Nanobody variants against the mRNA interferase RelE

The target is the bacterial mRNA interferase RelE: MRYEVEFLETALKEWKALDANTREHFRKKLKERCENPRVPSAKLHGAKDRYKIKLRSAGYRLVYEVEDGRLVVLVIAIGRRDRLEVYAKAARR

The starting nanobody, numbered sequentially along its chain, is: EVQLVESGGGLVQAGGSLRLFCAASGFTVSDYRIAWLRQAPGKRREWVADIRTDGSTNYADSVKDRFTISRDNAKNTVSLQMNSLKPEDTAIYFCARVEFGPAIGGVYTDEDFDYWGQGTQVTVSS

In silico complex, binder last:
């Protein structure tokens, strides 16, 4: 059974603000994570079941949370990777 | 090529029933959230119901308990059973595919749907 991608409203706004090429790279990565969403090397420290996706060439990161009860990969935040901005945003969400 | 084609619209008396069908081609219908939306004359398009990849269903308050969305994976179709129809249900009904959408309780915008059907007219006479 495949996981479905959902966005918090704030993350959806960040998603729509990405340029088309960056969005397409994230789209491919998210589809891969929907088949096996728990990637140990991408796991974020903390009590929540959260993981990151990094785009090597674009300098962006995306944080998502895995919700097994609904079979959902919930996108929490998208942002540039420098200065930990995306992780600070995700923590407040 | 991804396509969605609605059918089953028509004229029905208030209190009656109608079943709409959405035939999908170019993708497997169970891999995506599929939604029904409607647009009444002079009004903005509104979300009616959706069915998620896990088979769970959600409904707008205005149609809850009267409409049922279901999926037939063998035929690659989604349907909308509409019972106890009212004149305010008169609209063009669209099915649409969601790849990445809002969380449960979030509000859809037209940009959340990547493919749309052509729509099918439902007219409910009093």
């Amino acid at each position: 059974m495949r996981y479905e991608v959902e966005f918090l409203e704030t993350a959806l706004k960040e998603w729509k603000a990405l340029d088309a090429n960056t969005r397409e790279h994230f789209r491919k990565k998210l589809k891969e994570r929907c088949e096996n969403p728990r990637v140990p090397s991408a796991k974020l420290h903390g009590a929540k079941d959260r993981y990151k996706i990094k785009l090597r060439s674009a300098g962006y990161r995306l944080v998502y949370e895995v919700e097994d009860g609904r079979l959902v990969v919930l996108v929490i935040a998208i942002g540039r990777r420098d200065r930990l901005e995306v992780y600070a945003k995700a923590a407040r969400r | 090529e991804v396509q969605l084609v609605e059918s089953g619209g028509g004229l029905v008396q208030a209190g009656g029933s109608l079943r709409l069908f959405c035939a999908a081609s170019g993708f497997t219908v169970s891999d995506y959230r599929i939604a029904w939306l409607r647009q009444a004359p002079g009004k903005r398009r509104e979300w009616v119901a959706d069915i998620r990849t896990d088979g769970s269903t959600n409904y707008a308050d205005s149609v809850k308990d009267r409409f049922t969305i279901s999926r037939d994976n063998a035929k690659n179709t989604v349907s909308l059973q509409m019972n106890s129809l009212k004149p305010e249900d008169t609209a063009i009904y669209f099915c649409a595919r969601v790849e990445f959408g809002p969380a449960i309780g979030g509000v859809y915008t037209d940009e959340d749907f990547d493919y749309w059907g052509q729509g099918t007219q439902v007219t409910v006479s009093s």

All structures here are models, and the effects on binding are estimated from them without experimental testing.

The first candidate changes E to W at position 99 in the binder's CDR3, where the glutamate lies against target R27 and forms salt bridges with R27 and K31. Predicted binding is weaker, and the starting sequence stays as the working design. The variant cannot be placed reliably, but tryptophan presumably sacrifices the charge pairing that suits this basic patch.

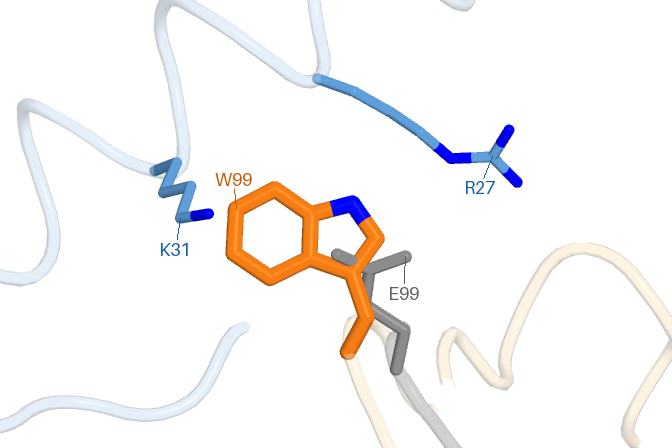
E to W at position 99 near target R27 and K31, with the old side chain gray, the new one orange and target residues blue. Here and below, any dashes link polar atoms that lie close in one sampled model; only those that persist from model to model count as bonds in the text.

Further along CDR3, P to A at position 102 replaces a proline that only grazes target E6 and F7. This is predicted to be deleterious. No dependable pose emerges, and with so little contact to lose, the cost may lie in the loop's shape, which the proline ring constrains.

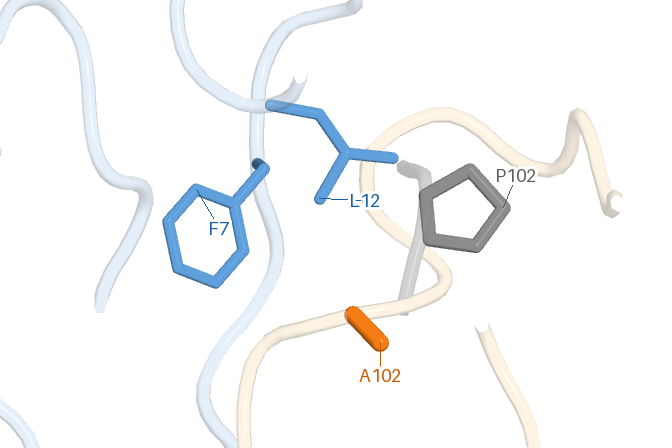
P to A at position 102, overlaid on the earlier design's pose, with target F7 and L12.

Next, D to S at position 31 in CDR1 comes with D to T at position 54 in CDR2. Binder D31 makes a backbone hydrogen bond to target R2, while D54 brushes target R70. The pair is predicted to bind better and becomes the working design. S31 has no persistent contact, T54 rests against target L71, and binder E111 loses its salt bridge to target K16. Threonine's methyl group plausibly suits the leucine, though this comparison cannot separate the mutations.

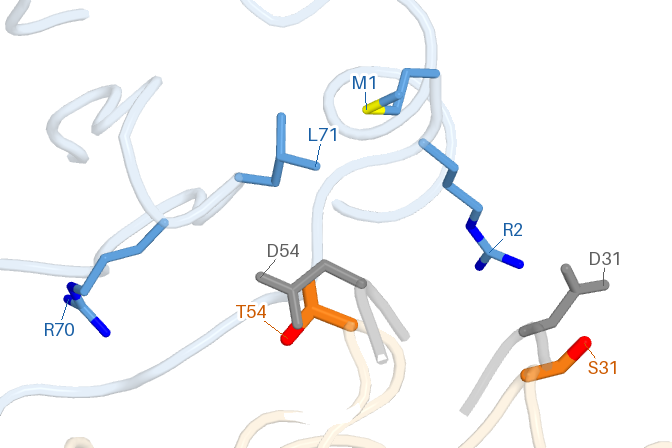
D to S at position 31 and D to T at position 54, with target M1, R2, R70 and L71.

In CDR3, I to K at position 104 replaces an isoleucine that now only skims target E6 and R70. Predicted affinity is higher, so the lysine is kept. It makes just a glancing contact with target E9, too little to explain the gain. A polar side chain may simply suit this position better than a hydrophobic one.

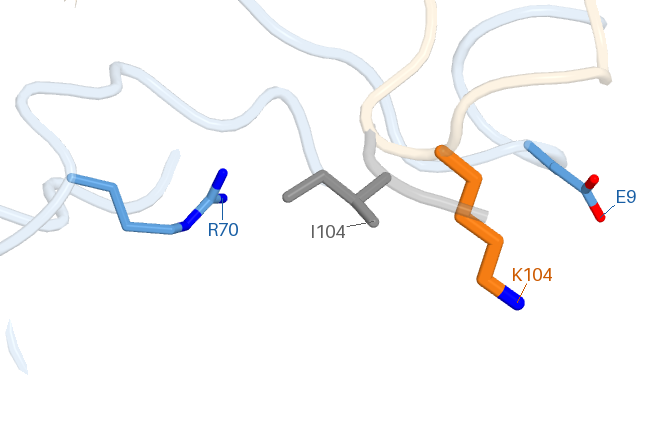
I to K at position 104, with target E9 and R70.

T to V at position 109 alters a CDR3 residue that hydrogen-bonds to target K16. The candidate is predicted to bind worse and is set aside. Valine hardly reaches the lysine, and since it has nearly threonine's shape, the missing hydroxyl is the likely cause.

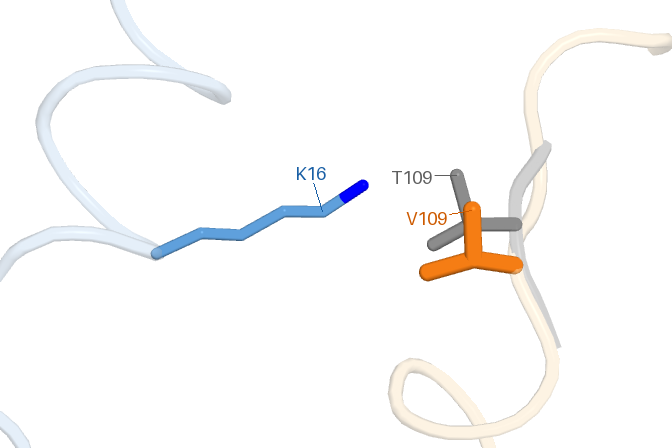
T to V at position 109, with target K16.

A to I at position 103 enlarges a CDR3 residue that sits against target E6 and shares a main-chain hydrogen bond with F7. Predicted binding is much weaker. The isoleucine contacts target F7 and L8, but the main-chain bonds from binder positions 101 and 103 to F7 disappear, as do the links from binder T109 and D112 to target K16. Binder Y32 newly meets target R2. The branched side chain probably pushes the loop out of register with the target strand.

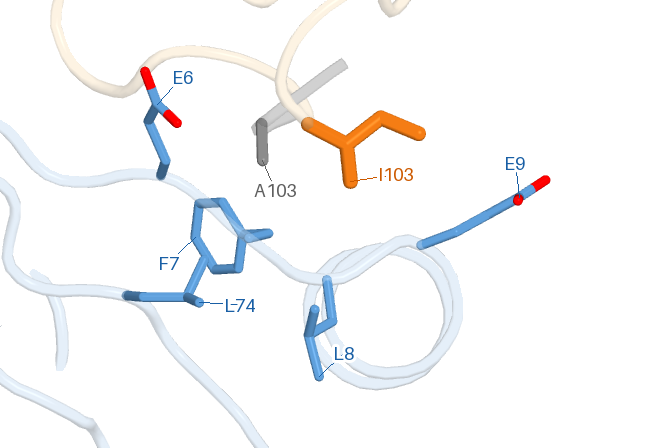
A to I at position 103, with target E6, F7, L8, E9 and L74.

S to D at position 31 returns the starting residue to CDR1, where serine has no lasting contact. The mutation is predicted to be beneficial and is carried forward. The backbone hydrogen bond to target R2 returns, and a negative charge should suit that arginine. This suggests that the earlier paired gain came from T54.

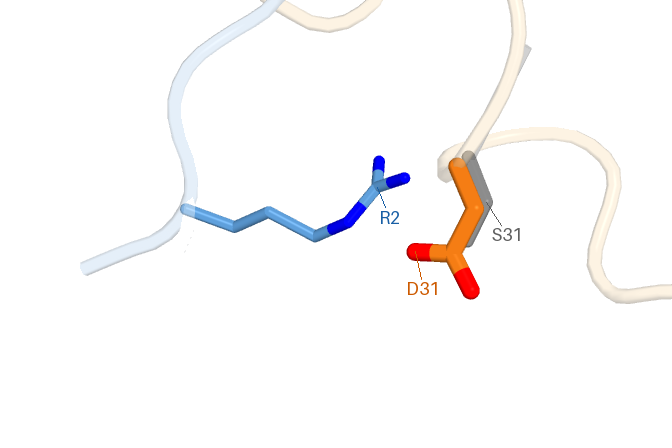
S to D at position 31, with target R2.

The next candidate has P to V at position 102, where the proline now leans on target L12. Predicted affinity is far lower. Although valine makes main-chain hydrogen bonds with target V5 and F7, binder R52 loses its salt bridge to target E6, and binder T109 and D112 let go of target K16. As with alanine, a change in loop conformation seems likely.

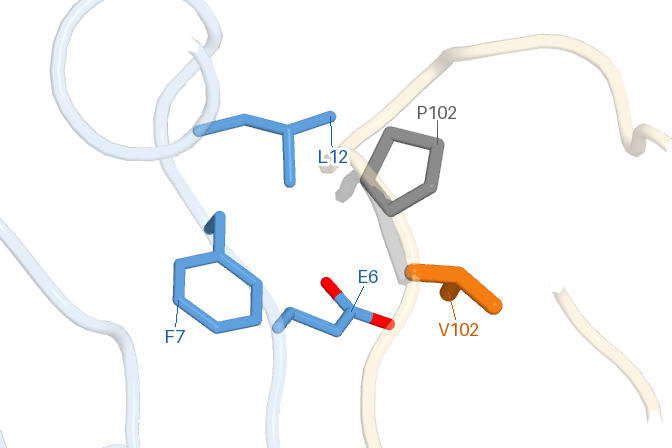
P to V at position 102, with target E6, F7 and L12.

Late in CDR3, D to Y at position 112 replaces an aspartate salt-bridged to target K16. Predicted binding is stronger, and tyrosine joins the working design. It settles against target L12, and contacts shift elsewhere. Binder D31 gains a salt bridge to target R2, while binder R52 switches its salt bridge from target E6 to E4 and bonds to the R70 backbone. Binder E99 loses its pairing with target K31, and binder F100 its packing against target R27. Covering the leucine with an aromatic ring may drive the gain, though the rearrangement could contribute.

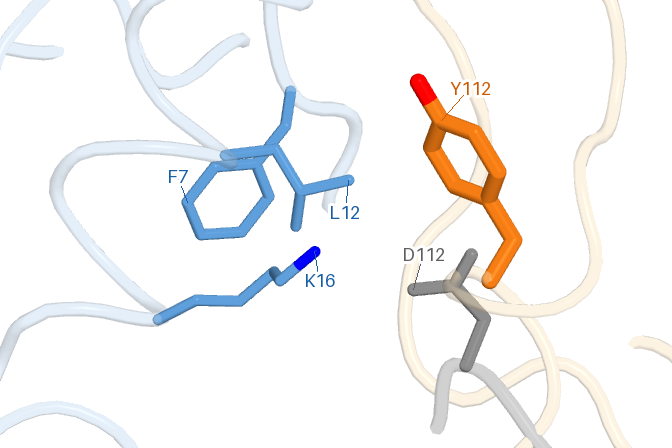
D to Y at position 112, with target F7, L12 and K16.

F to W at position 100 is then combined with G to V at position 101. In CDR3, F100 nestles among target V5, F7 and W15, and G101 pairs with the main chain of V5 and F7. This candidate is predicted to bind much worse. Its pose is too uncertain to interpret; either larger residue could crowd the site, and neither can be blamed alone.

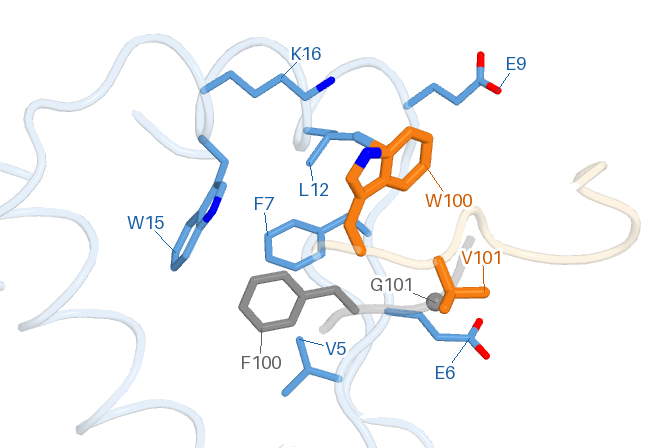
F to W at position 100 and G to V at position 101, with surrounding target residues including V5, F7 and W15.

K to Q at position 104 removes the charge from a side chain that now lies along target R70. The mutation is predicted to be neutral, and lysine stays. Glutamine makes the same contact, which suggests that a long polar side chain suffices without a positive charge.

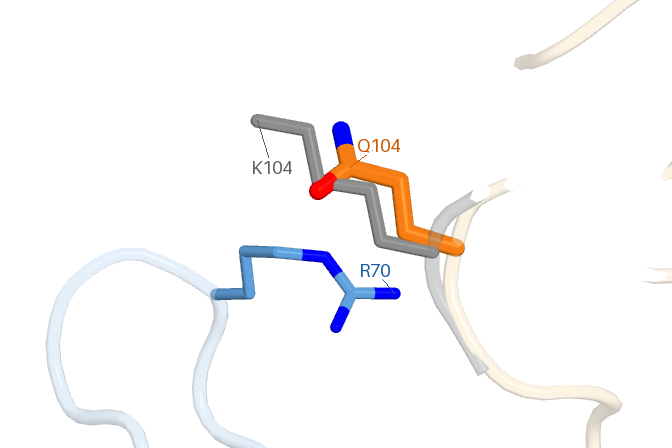
K to Q at position 104, with target R70.

F to V at position 100 shrinks the residue that contacts target V5, F7 and W15. Predicted affinity is much lower. Of those partners valine keeps only F7, and the polar contacts of binder R52 and E111 rearrange. It is probably too short to fill this hydrophobic site between strand and helix.

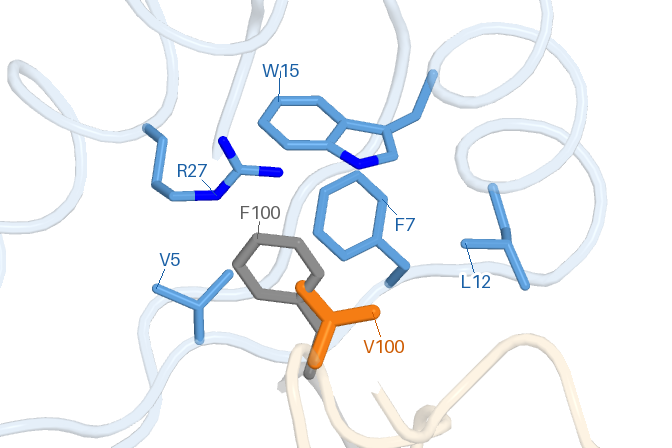
F to V at position 100, with target V5, F7, L12, W15 and R27.

In CDR2, R to Y at position 52 replaces an arginine that lies against target E4, forms a salt bridge with it, and hydrogen-bonds to the backbone of target R70 and L71. The change is predicted to be strongly deleterious. Tyrosine only brushes target E4, E6 and R70, apparently unable to replace the guanidinium group's charge and spread of hydrogen-bond donors.

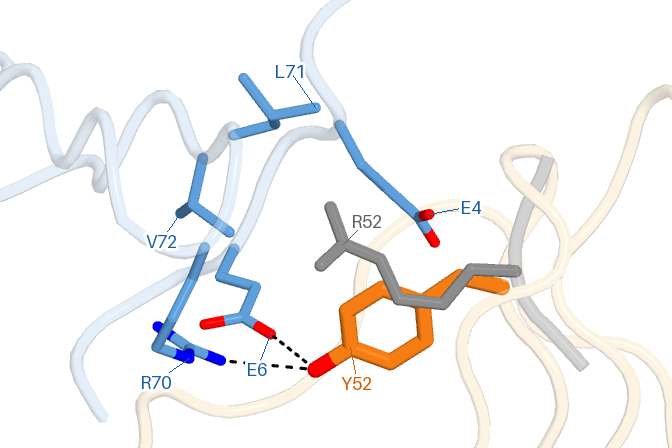
R to Y at position 52, with target E4, E6, R70, L71 and V72.

F to L at position 100 puts an aliphatic side chain where the ring meets target V5, F7 and W15. Predicted binding is far weaker. Leucine touches the same residues, so its partners alone do not explain the drop. Elsewhere, binder D31 loses its salt bridge to target R2, and binder R52 its bond to the target L71 backbone. The flat ring may provide a fit that also seats the other loops.

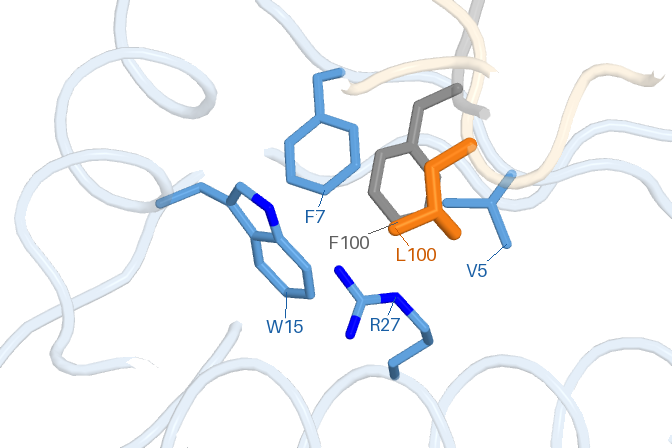
F to L at position 100, with target V5, F7, W15 and R27.

Another candidate pairs P to R at position 102 with A to Y at position 103. The proline lightly contacts target E6 and F7, while the alanine bonds to the F7 main chain and rests on target L8. The pair is predicted to bind far worse. R102 remains marginal, and Y103 keeps alanine's contacts while reaching target R70 and L74, but binder K104 no longer lies against R70. Losing the proline, adding bulk at 103, or both could be responsible.

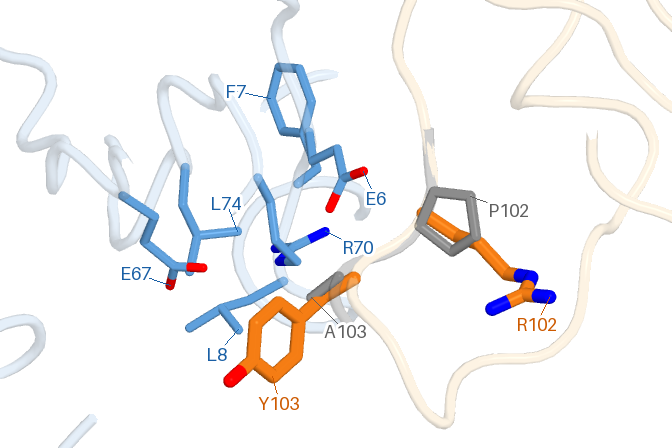
P to R at position 102 and A to Y at position 103, with target E6, F7, L8, E67, R70 and L74.

R to K at position 52 keeps the charge of the residue linking target E4 to the backbone of R70 and L71. Predicted affinity is lower. Lysine still touches E4 but pairs with target E6, lacks the backbone bonds and sits near the like charge of R70. Binder T53 also loses its hold on E4. Charge alone seems insufficient without arginine's geometry.

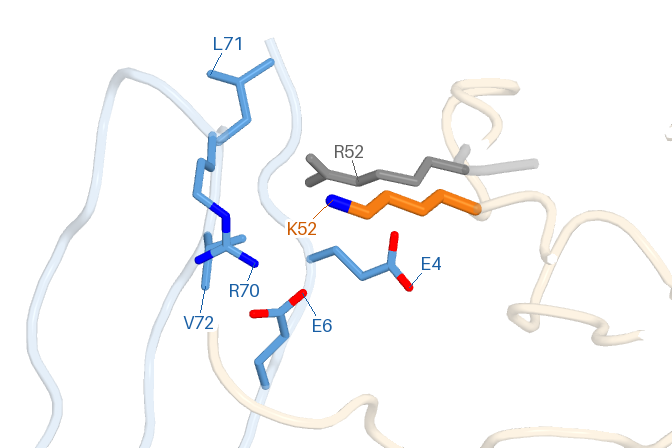
R to K at position 52, with target E4, E6, R70, L71 and V72.

A to S at position 103 adds a hydroxyl to the residue that bonds to the target F7 main chain and touches L8. The candidate is predicted to bind worse, so alanine remains. Serine keeps the same contacts, leaving no obvious explanation, though a hydroxyl beside the leucine may be costly to desolvate.

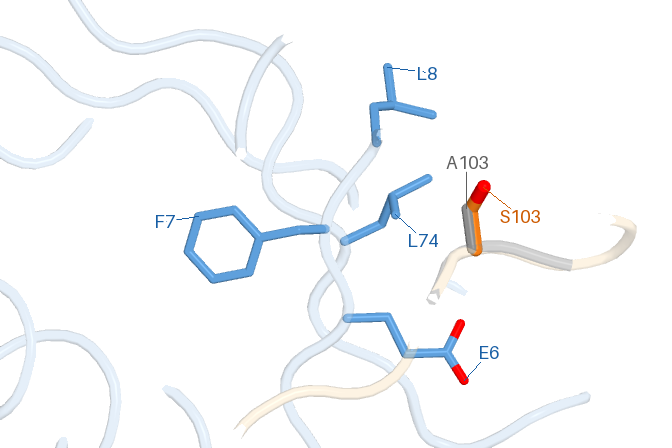
A to S at position 103, with target E6, F7, L8 and L74.

The best design overall carries D to T at position 54, I to K at position 104 and D to Y at position 112. It is predicted to bind much better than the start, and its interface is modeled with confidence.

Its sequence is: EVQLVESGGGLVQAGGSLRLFCAASGFTVSDYRIAWLRQAPGKRREWVADIRTTGSTNYADSVKDRFTISRDNAKNTVSLQMNSLKPEDTAIYFCARVEFGPAKGGVYTDEYFDYWGQGTQVTVSS

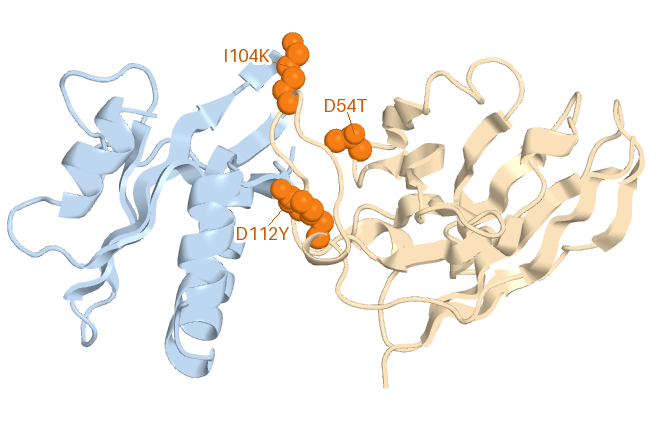
The final complex, with the target pale blue, the binder pale orange and side chains that differ from the start as orange spheres.

Against RelE, the predictions favor a CDR3 that pairs its main chain with the target strand at V5 and F7. That means keeping binder G101, P102 and a small, nonpolar A103, with F100 set against target V5, F7 and W15. Nearby, they favor an aromatic residue at binder position 112 over target L12, an acid at 99 facing target R27, a hydroxyl at 109 near target K16, and lysine or glutamine at 104 beside target R70.

In the other loops, the preferred arrangement has binder R52 bridging target E4 and the backbone of R70 and L71, an aspartate at 31 for target R2, and probably threonine at 54. Binder R33 and T53 also engage the target's acidic strand, but neither was varied. The predictions argue against aliphatic replacements for F100, removing the proline, adding bulk or polarity at 103, and replacing R52, even with lysine.